Variants of a minibinder against Pai 1

The binder covers a surface of protease synthase and sporulation negative regulatory protein Pai 1, from Bacilli, made of exposed strand edges and the helices around them. The second strand of this 63-residue minibinder pairs with a target strand, its first helix lies on a largely nonpolar patch, and its second helix sits among aromatic and charged side chains.

Target sequence: MALSVKRCNLNDLDQLTEIAIETFVDTFLPNNRQKDIDQYVMNAFNSSKITDEMHNPESSFYFVFYDHELAGYLKINLGTAQTEEMGPDYLEVQRIYVRKKFQGMGIGNVLMERAVKLAQHNKKKKIWLGVWEKNVAAQIFMLNGTLKKPVHTPF

Starting binder: QEITPFEDGGFPFVRVALRLVPEGAPESPEERRDREAFFRILRLAQAIGPVNFEAQRFLARNQ

Computed backbone of the complex, before any changes:
Amino acid sequence: MALSVKRCNLNDLDQLTEIAIETFVDTFLPNNRQKDIDQYVMNAFNSSKITDEMHNPESSFYFVFYDHELAGYLKINLGTAQTEEMGPDYLEVQRIYVRKKFQGMGIGNVLMERAVKLAQHNKKKKIWLGVWEKNVAAQIFMLNGTLKKPVHTPF
Amino acid sequence: QEITPFEDGGFPFVRVALRLVPEGAPESPEERRDREAFFRILRLAQAIGPVNFEAQRFLARNQ
């Protein structure tokens, strides 16, 4: 089996912290000031903060491995752990990251399919995520305009 | 499938939501098309930066 998904526990704290920082920096540094990146990392990816999130029963973290190598991670939220007040019928995908080495291999879809299955298992009616409009503007425009099949953009 | 615009820190964001079929229930062709469209939005968002709604809000507020 090439791919496996594992729910994180406290023994995974250091590895989770490292991949979270790595994937965040790889993603956001090119288009943001270093000081803003450093500030976010210090606030969000310190061990105390991640430990608190891991102890919250309404949030959870998952690893995905490709051939036993850590390739990405997922954070989901339910109930009051959601970053918006969406209520009990929703599951939020707050973080979904794939390490640069493993991008373009469909691993993000594997994590998202896991999130859908978790929401269904927990009897949630909806799954949601928030994104910056400019990141998805073309796809949203095509969906809103005609509901026609969108033009695929290779990842 | 629901798309809801909002602003945070002066930046336009959208909430993209997918209505789920119950566990074990068959998925209709329409429901499959909705799920596939939702995943396409995810892939596009990942091409520019992985989904991290909290991070995007924080960075937008500090610009």

All structures and binding outcomes here are computed, and none is measured. Each mutant is compared with the parent, the best design up to that point, and every change is in the binder.

With A45L and F53W, the target is predicted to be held about as tightly as before. In the first helix, L45 rests on target V131 and V136, which alanine only grazes. In the second, W53 keeps the phenylalanine's contacts and adds a hydrogen bond to target T83. Some first-helix packing is lost, perhaps offsetting these gains. The starting design remains the parent.

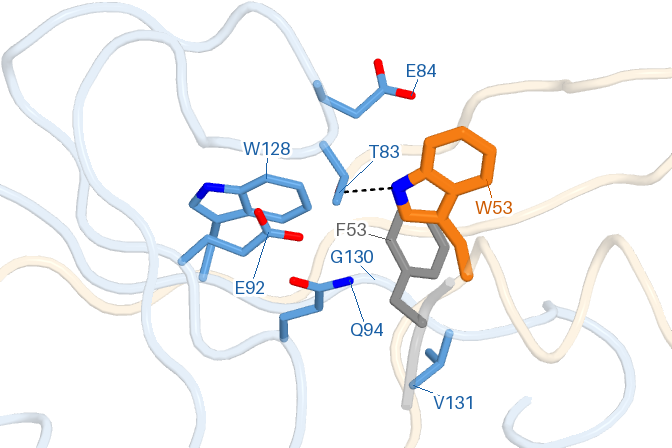
F53W beside target T83, E84 and G130, with the old side chain gray, the new one orange and target residues blue. Each close-up shows one of several predicted models, with close polar atoms joined by dashes; the text follows the consensus of the predictions, so the two can differ.

For this binder, Q1L with L44A helps predicted binding. At the N terminus, L1 settles against target L143, which glutamine hardly reaches. In the first helix, A44 keeps target Q139 but gives up N135 and V136. Either added nonpolar contact or relief of crowding could be responsible. Both changes are carried forward.

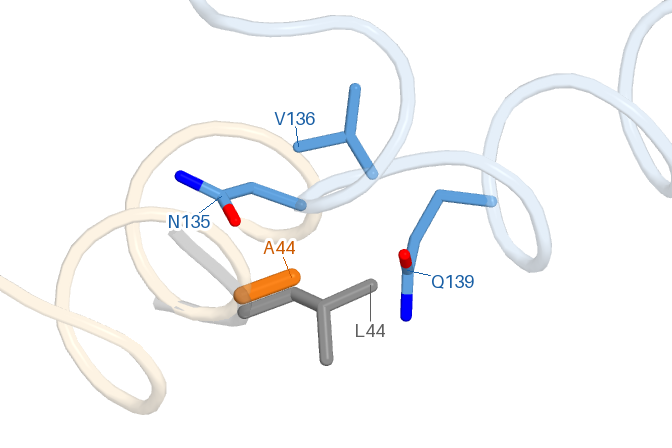
L44A beside target N135, V136 and Q139.

L20E with F58Y greatly weakens predicted affinity. The binder's loop residue L20 lies against target A119, Q120, K125, K126 and I127. Glutamate keeps the backbone hydrogen bond to K125 but packs only against that residue and A119, plausibly because a charge suits this niche poorly. In the second helix, Y58 loses target Q39, which may also matter. Neither is kept.

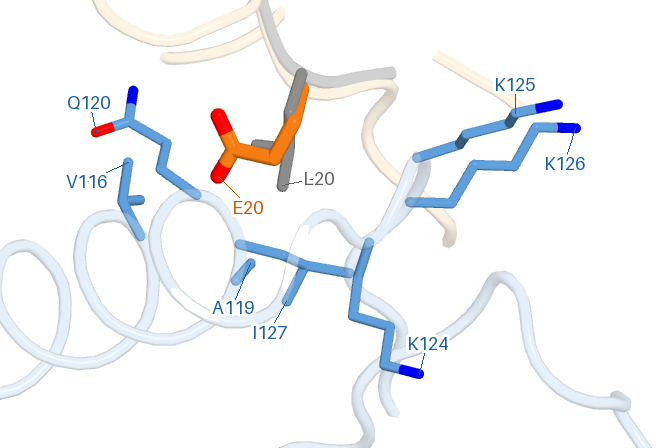
L20E among target A119, Q120, K125 and I127.

Modelled binding after V16L and Q63S is about the same. Strand position 16 bonds to target L129 through its backbone, which leucine does just as valine does. At the C terminus, Q63 only brushes target N31 and N32, so serine has little to lose. The parent stays.

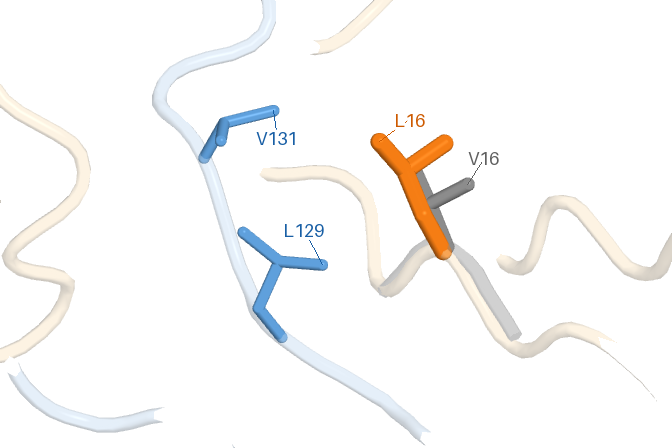
V16L near target L129 and V131.

Should R15V and F38I be adopted, the target is expected to be held more weakly. On the pairing strand, V15 retains target W128 but loses arginine's salt bridge to E84 and its contact with M86. In the first helix, I38 trades target I127 for M112. The missing charge pair is a plausible cause, though the changes are not separated. Both are dropped.

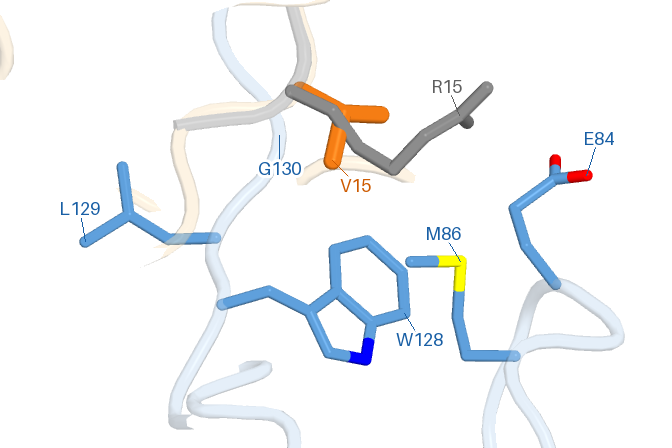
R15V beside target E84, M86 and W128.

A45Y with E54F hinders predicted binding. Y45 gains packing against target V131, N135 and V136. In the second helix, F54 meets target Y40 but cannot make glutamate's hydrogen bond to Q94 or its salt bridge to R95. The added aromatic surface may not repay those polar losses, and the parent stands.

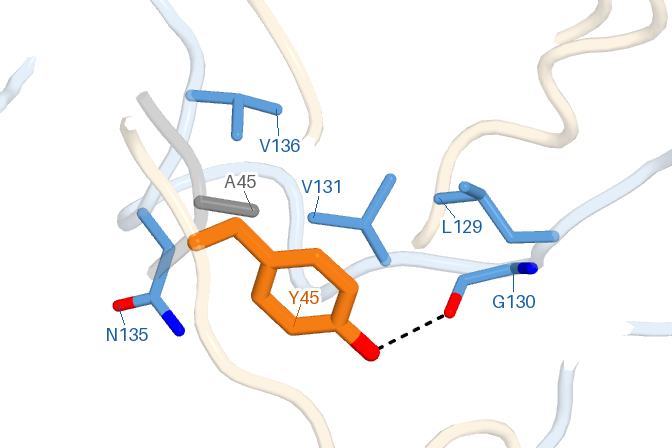
A45Y beside target V131, N135 and V136.

A17I with V51Y leaves computed affinity roughly as is. On the strand, I17 reaches target Y90 and K126 as well as W128. In the loop between the helices, Y51 loses valine's packing and backbone hydrogen bond with target I96, although binder Q46 now bonds to that backbone. Gains and losses may cancel. Neither change is kept.

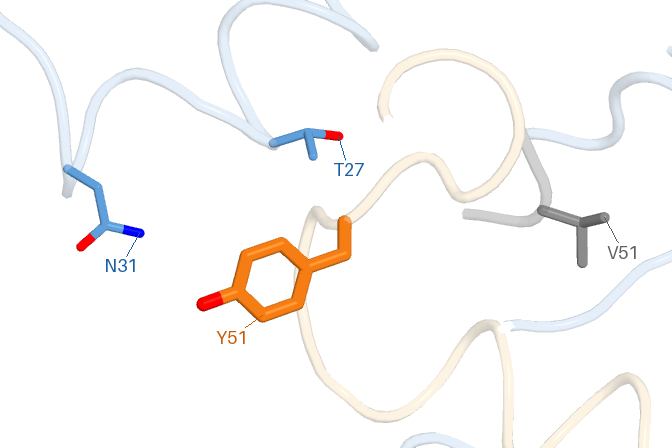
V51Y with target T27 and N31, the old binder laid onto the new pose.

Predicted binding after L20W and P50I is far weaker. W20 keeps its backbone bond but lies on target V116 and Q120, abandoning most of leucine's niche, perhaps because the ring is too bulky. In the interhelix loop, I50 exchanges target T27 and Y97 for F28. Either change could contribute, and both are discarded.

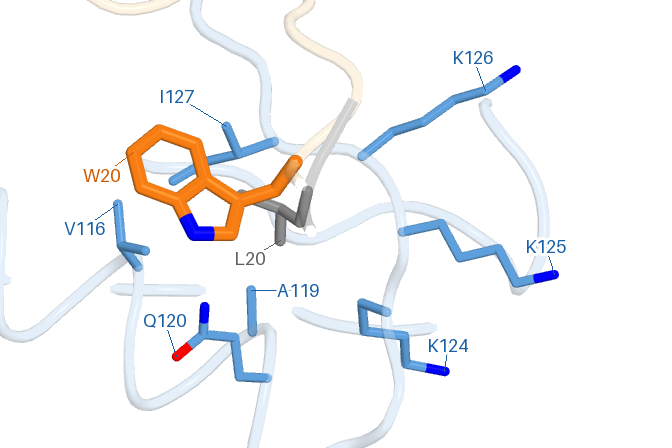
L20W among target V116, A119, Q120 and K125.

With Q46S and V51R, the target is expected to be held about equally tightly. First-helix position 46 makes only glancing contact either way. R51 loses the backbone bond and packing with target I96 and finds no firm replacement. The contacts do not explain why this costs so little. The parent is unchanged.

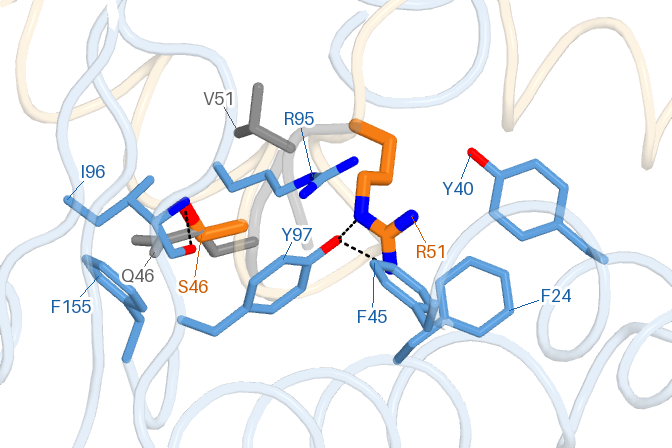
V51R and Q46S with target R95, I96 and Y97, the old binder laid onto the new pose.

For this binder, F11T with N52D helps modelled binding. In the parent, loop residue N52 is only loosely engaged, whereas aspartate forms a salt bridge with target R95 and a hydrogen bond with Y97. Strand position 11 skims target W132 before and after, so the new charge pair is the likelier explanation, though it is not tested alone. Both changes enter the parent.

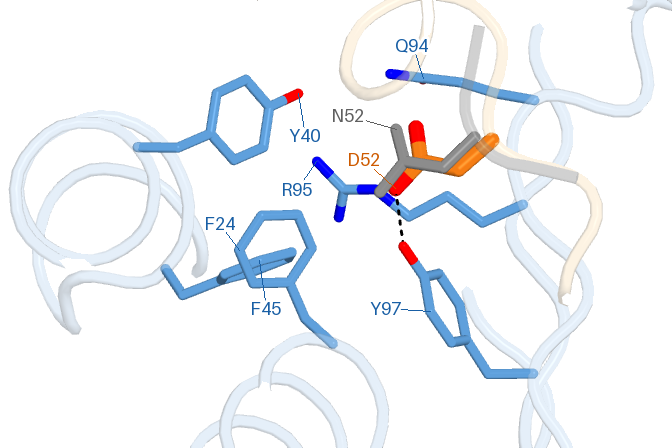
N52D beside target Q94, R95 and Y97.

I41H with D52V sharply weakens predicted affinity. V52 still lies against target R95 and Y97 but can form neither polar bond, and binder V51 loses its backbone bond to target I96. In the first helix, H41 gives up isoleucine's nonpolar contact with target V136. Both sites appear to suffer, and neither change is kept.

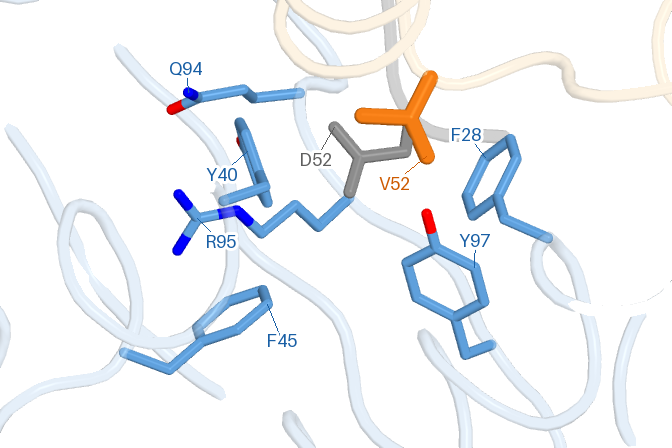
D52V beside target F28, R95 and Y97.

Computed binding after R40Y and A60Y is about the same. The first-helix tyrosine rests on target Q139 and L143, and the second-helix one on W132, where the old residues scarcely make contact. Meanwhile binder L1, E2 and A45 lose packing, so contact may simply be redistributed. The parent stays.

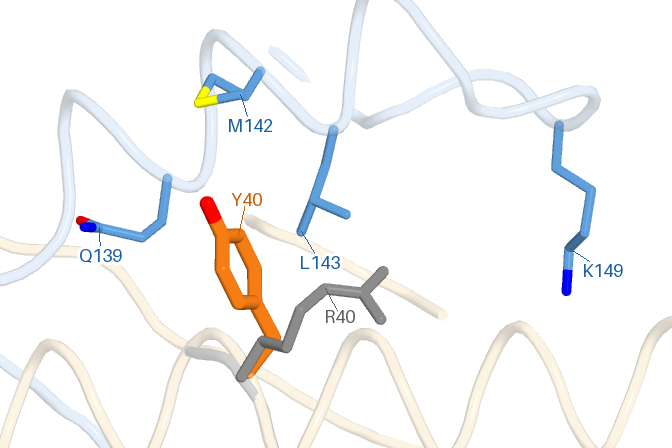
Binder change R40Y near target Q139 and L143.

With L42F and A60L, the target is predicted to be held more tightly. In the first helix, L42 touches only target M112, while the larger phenylalanine also spans I96 and G108. L60 lies against the ring of target W132, which alanine hardly reaches. Better filling of nonpolar space at either site could account for the gain. Both are carried forward.

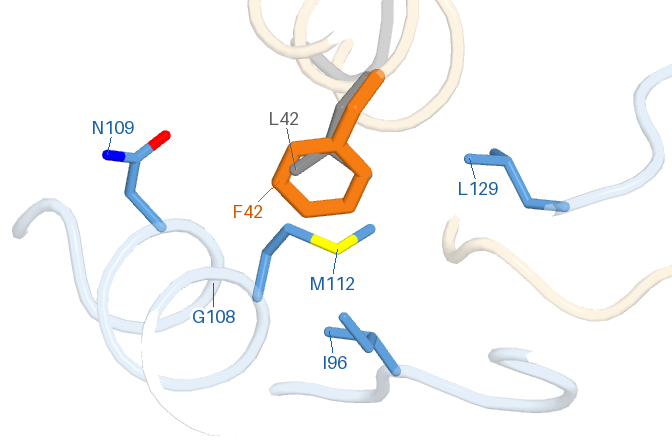
L42F among target I96, G108 and M112.

I48A with P50D helps predicted binding. At the end of the first helix, A48 keeps its contact with target N135. D50 leaves proline's partners, target T27, F28 and Y97, to lie on V131 and hydrogen bond with N135 and the W132 backbone. Binder F53 also gains a backbone bond to target Q94. The loop seems to reseat, perhaps helped by the removal of proline's constraint or by the smaller neighbour. This mutant becomes the parent.

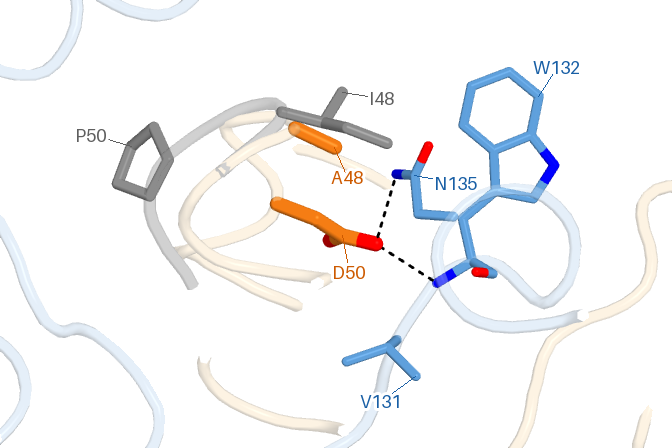
P50D and I48A with target V131, W132 and N135, the old binder laid onto the new pose.

Q46A with L60R leaves modelled affinity essentially as is. Alanine removes only faint contacts. R60 still lies on target W132, as arginine's long side chain allows, and adds a hydrogen bond to N32, which may be worth little in competition with water. Neither is adopted.

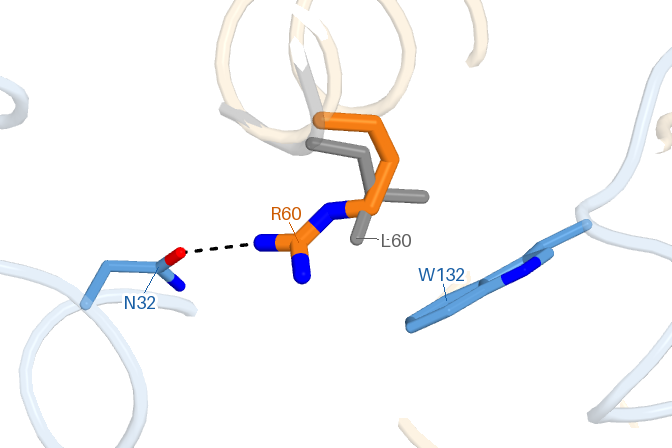
L60R beside target N32 and W132.

Predicted binding after L18A and F39Y is about the same. On the strand, A18 loses packing with target I127 but preserves the backbone bond. In the first helix, Y39 keeps target M112 and E113 while releasing N109 and V116. New packing by binder A17, F38 and F42 may compensate. The parent stands.

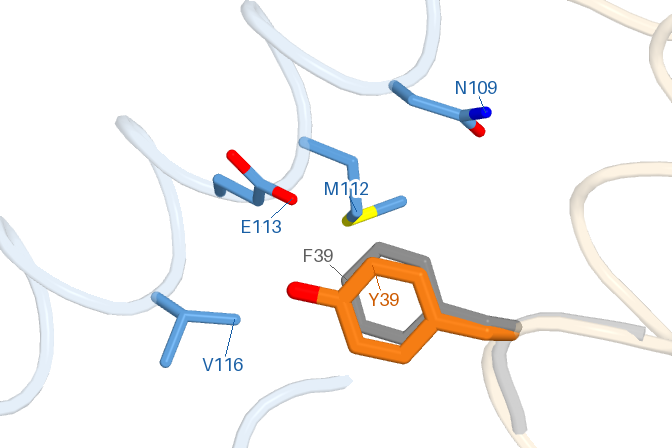
F39Y beside target N109, M112, E113 and V116.

Should L20I and E54G be adopted, the target is expected to be held about as tightly. Isoleucine reproduces all of leucine's contacts, consistent with its similar size and nonpolar character. In this parent E54 merely rests on target T83, with no salt bridge, so glycine probably removes little. The changes are not kept.

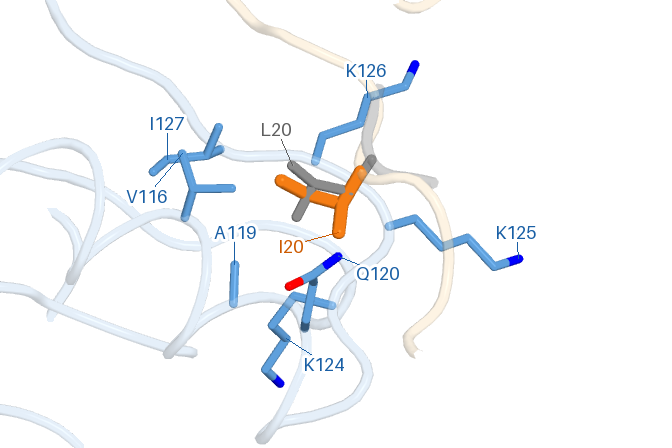
L20I among target A119, Q120, K125 and I127.

For this binder, F13Y with L20M is predicted to be roughly neutral. On the strand, Y13 meets target V131 and W132 just as phenylalanine does. Flexible, nonpolar M20 occupies leucine's niche and also reaches target V116, without evident benefit. The parent is retained.

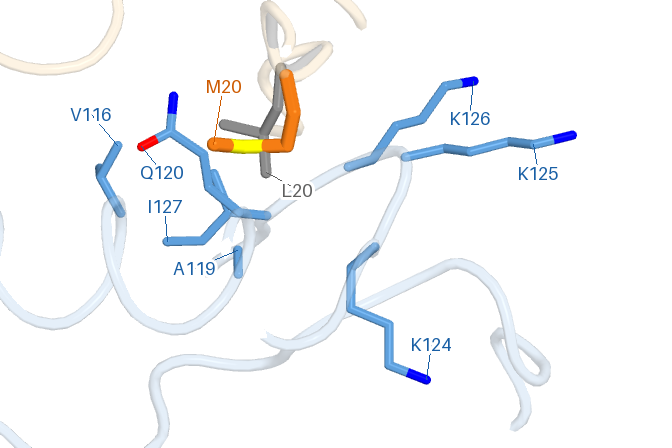
L20M among target V116, A119, Q120 and I127.

D52N with A55R greatly weakens computed affinity. N52 loses the salt bridge to target R95 and the hydrogen bond to Y97. In the second helix, A55 nestles among target F24, F28 and Y40, whereas arginine goes to T83, E84 and G130, perhaps for lack of room. The pose shifts, and binder D50 loses its bond to the target W132 backbone. A new salt bridge from R55 to target E84 apparently cannot make up for this. Both changes are dropped.

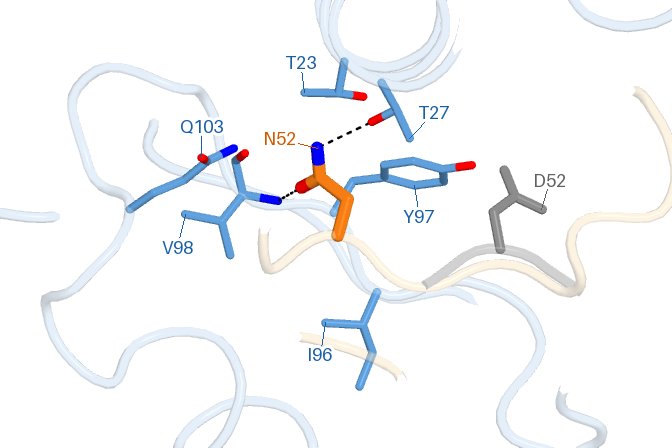
D52N with target T27, I96 and Y97, the old binder laid onto the new pose.

The best design of the series is the I48A and P50D mutant, which also carries Q1L, F11T, L42F, L44A, N52D and A60L. Its predicted binding is far better than that of the start, and its interface is modelled with confidence.

Final binder: LEITPFEDGGTPFVRVALRLVPEGAPESPEERRDREAFFRIFRAAQAAGDVDFEAQRFLLRNQ

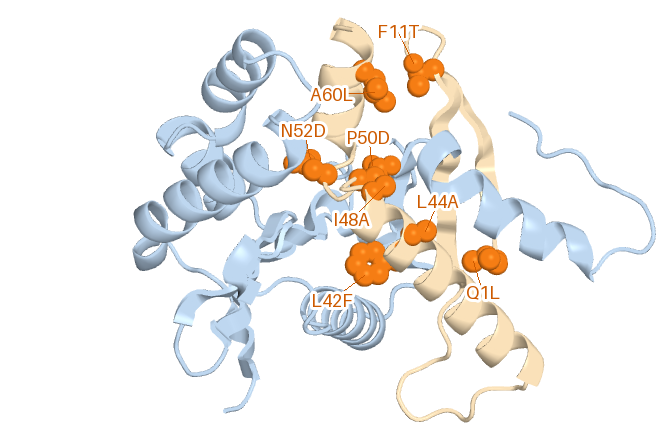
The final complex, with the target pale blue, the binder pale orange and side chains that differ from the start as orange spheres.

Against this target, the predictions favor a strand whose positions 12, 14, 16 and 18 pair by backbone with target E133, V131, L129 and I127. Several side chains along it can vary, but arginine at 15, facing target E84, appears worth keeping. Just past the strand, position 20 is best served by a medium-sized nonpolar residue such as leucine, isoleucine or methionine. On the first helix, the favored design sets phenylalanines at 38, 39 and 42 around target M112, with isoleucine at 41 and alanines at 44 and 48.

Between the helices, the predictions favor aspartates: one at 50 to bond with target N135 and the W132 backbone, and one at 52 to engage target R95 and Y97. The second helix does best with a small residue at 55 and leucine at 59 against target F24 and F28, and with a side chain at 60 long enough to reach target W132.

The changes to avoid are glutamate or tryptophan at 20, loss of the carboxylate at 52, and a large residue at 55. Each appears in a mutant with a large predicted loss, though always beside another change, so the blame is inferred. Extra contacts alone often leave predicted binding where it was.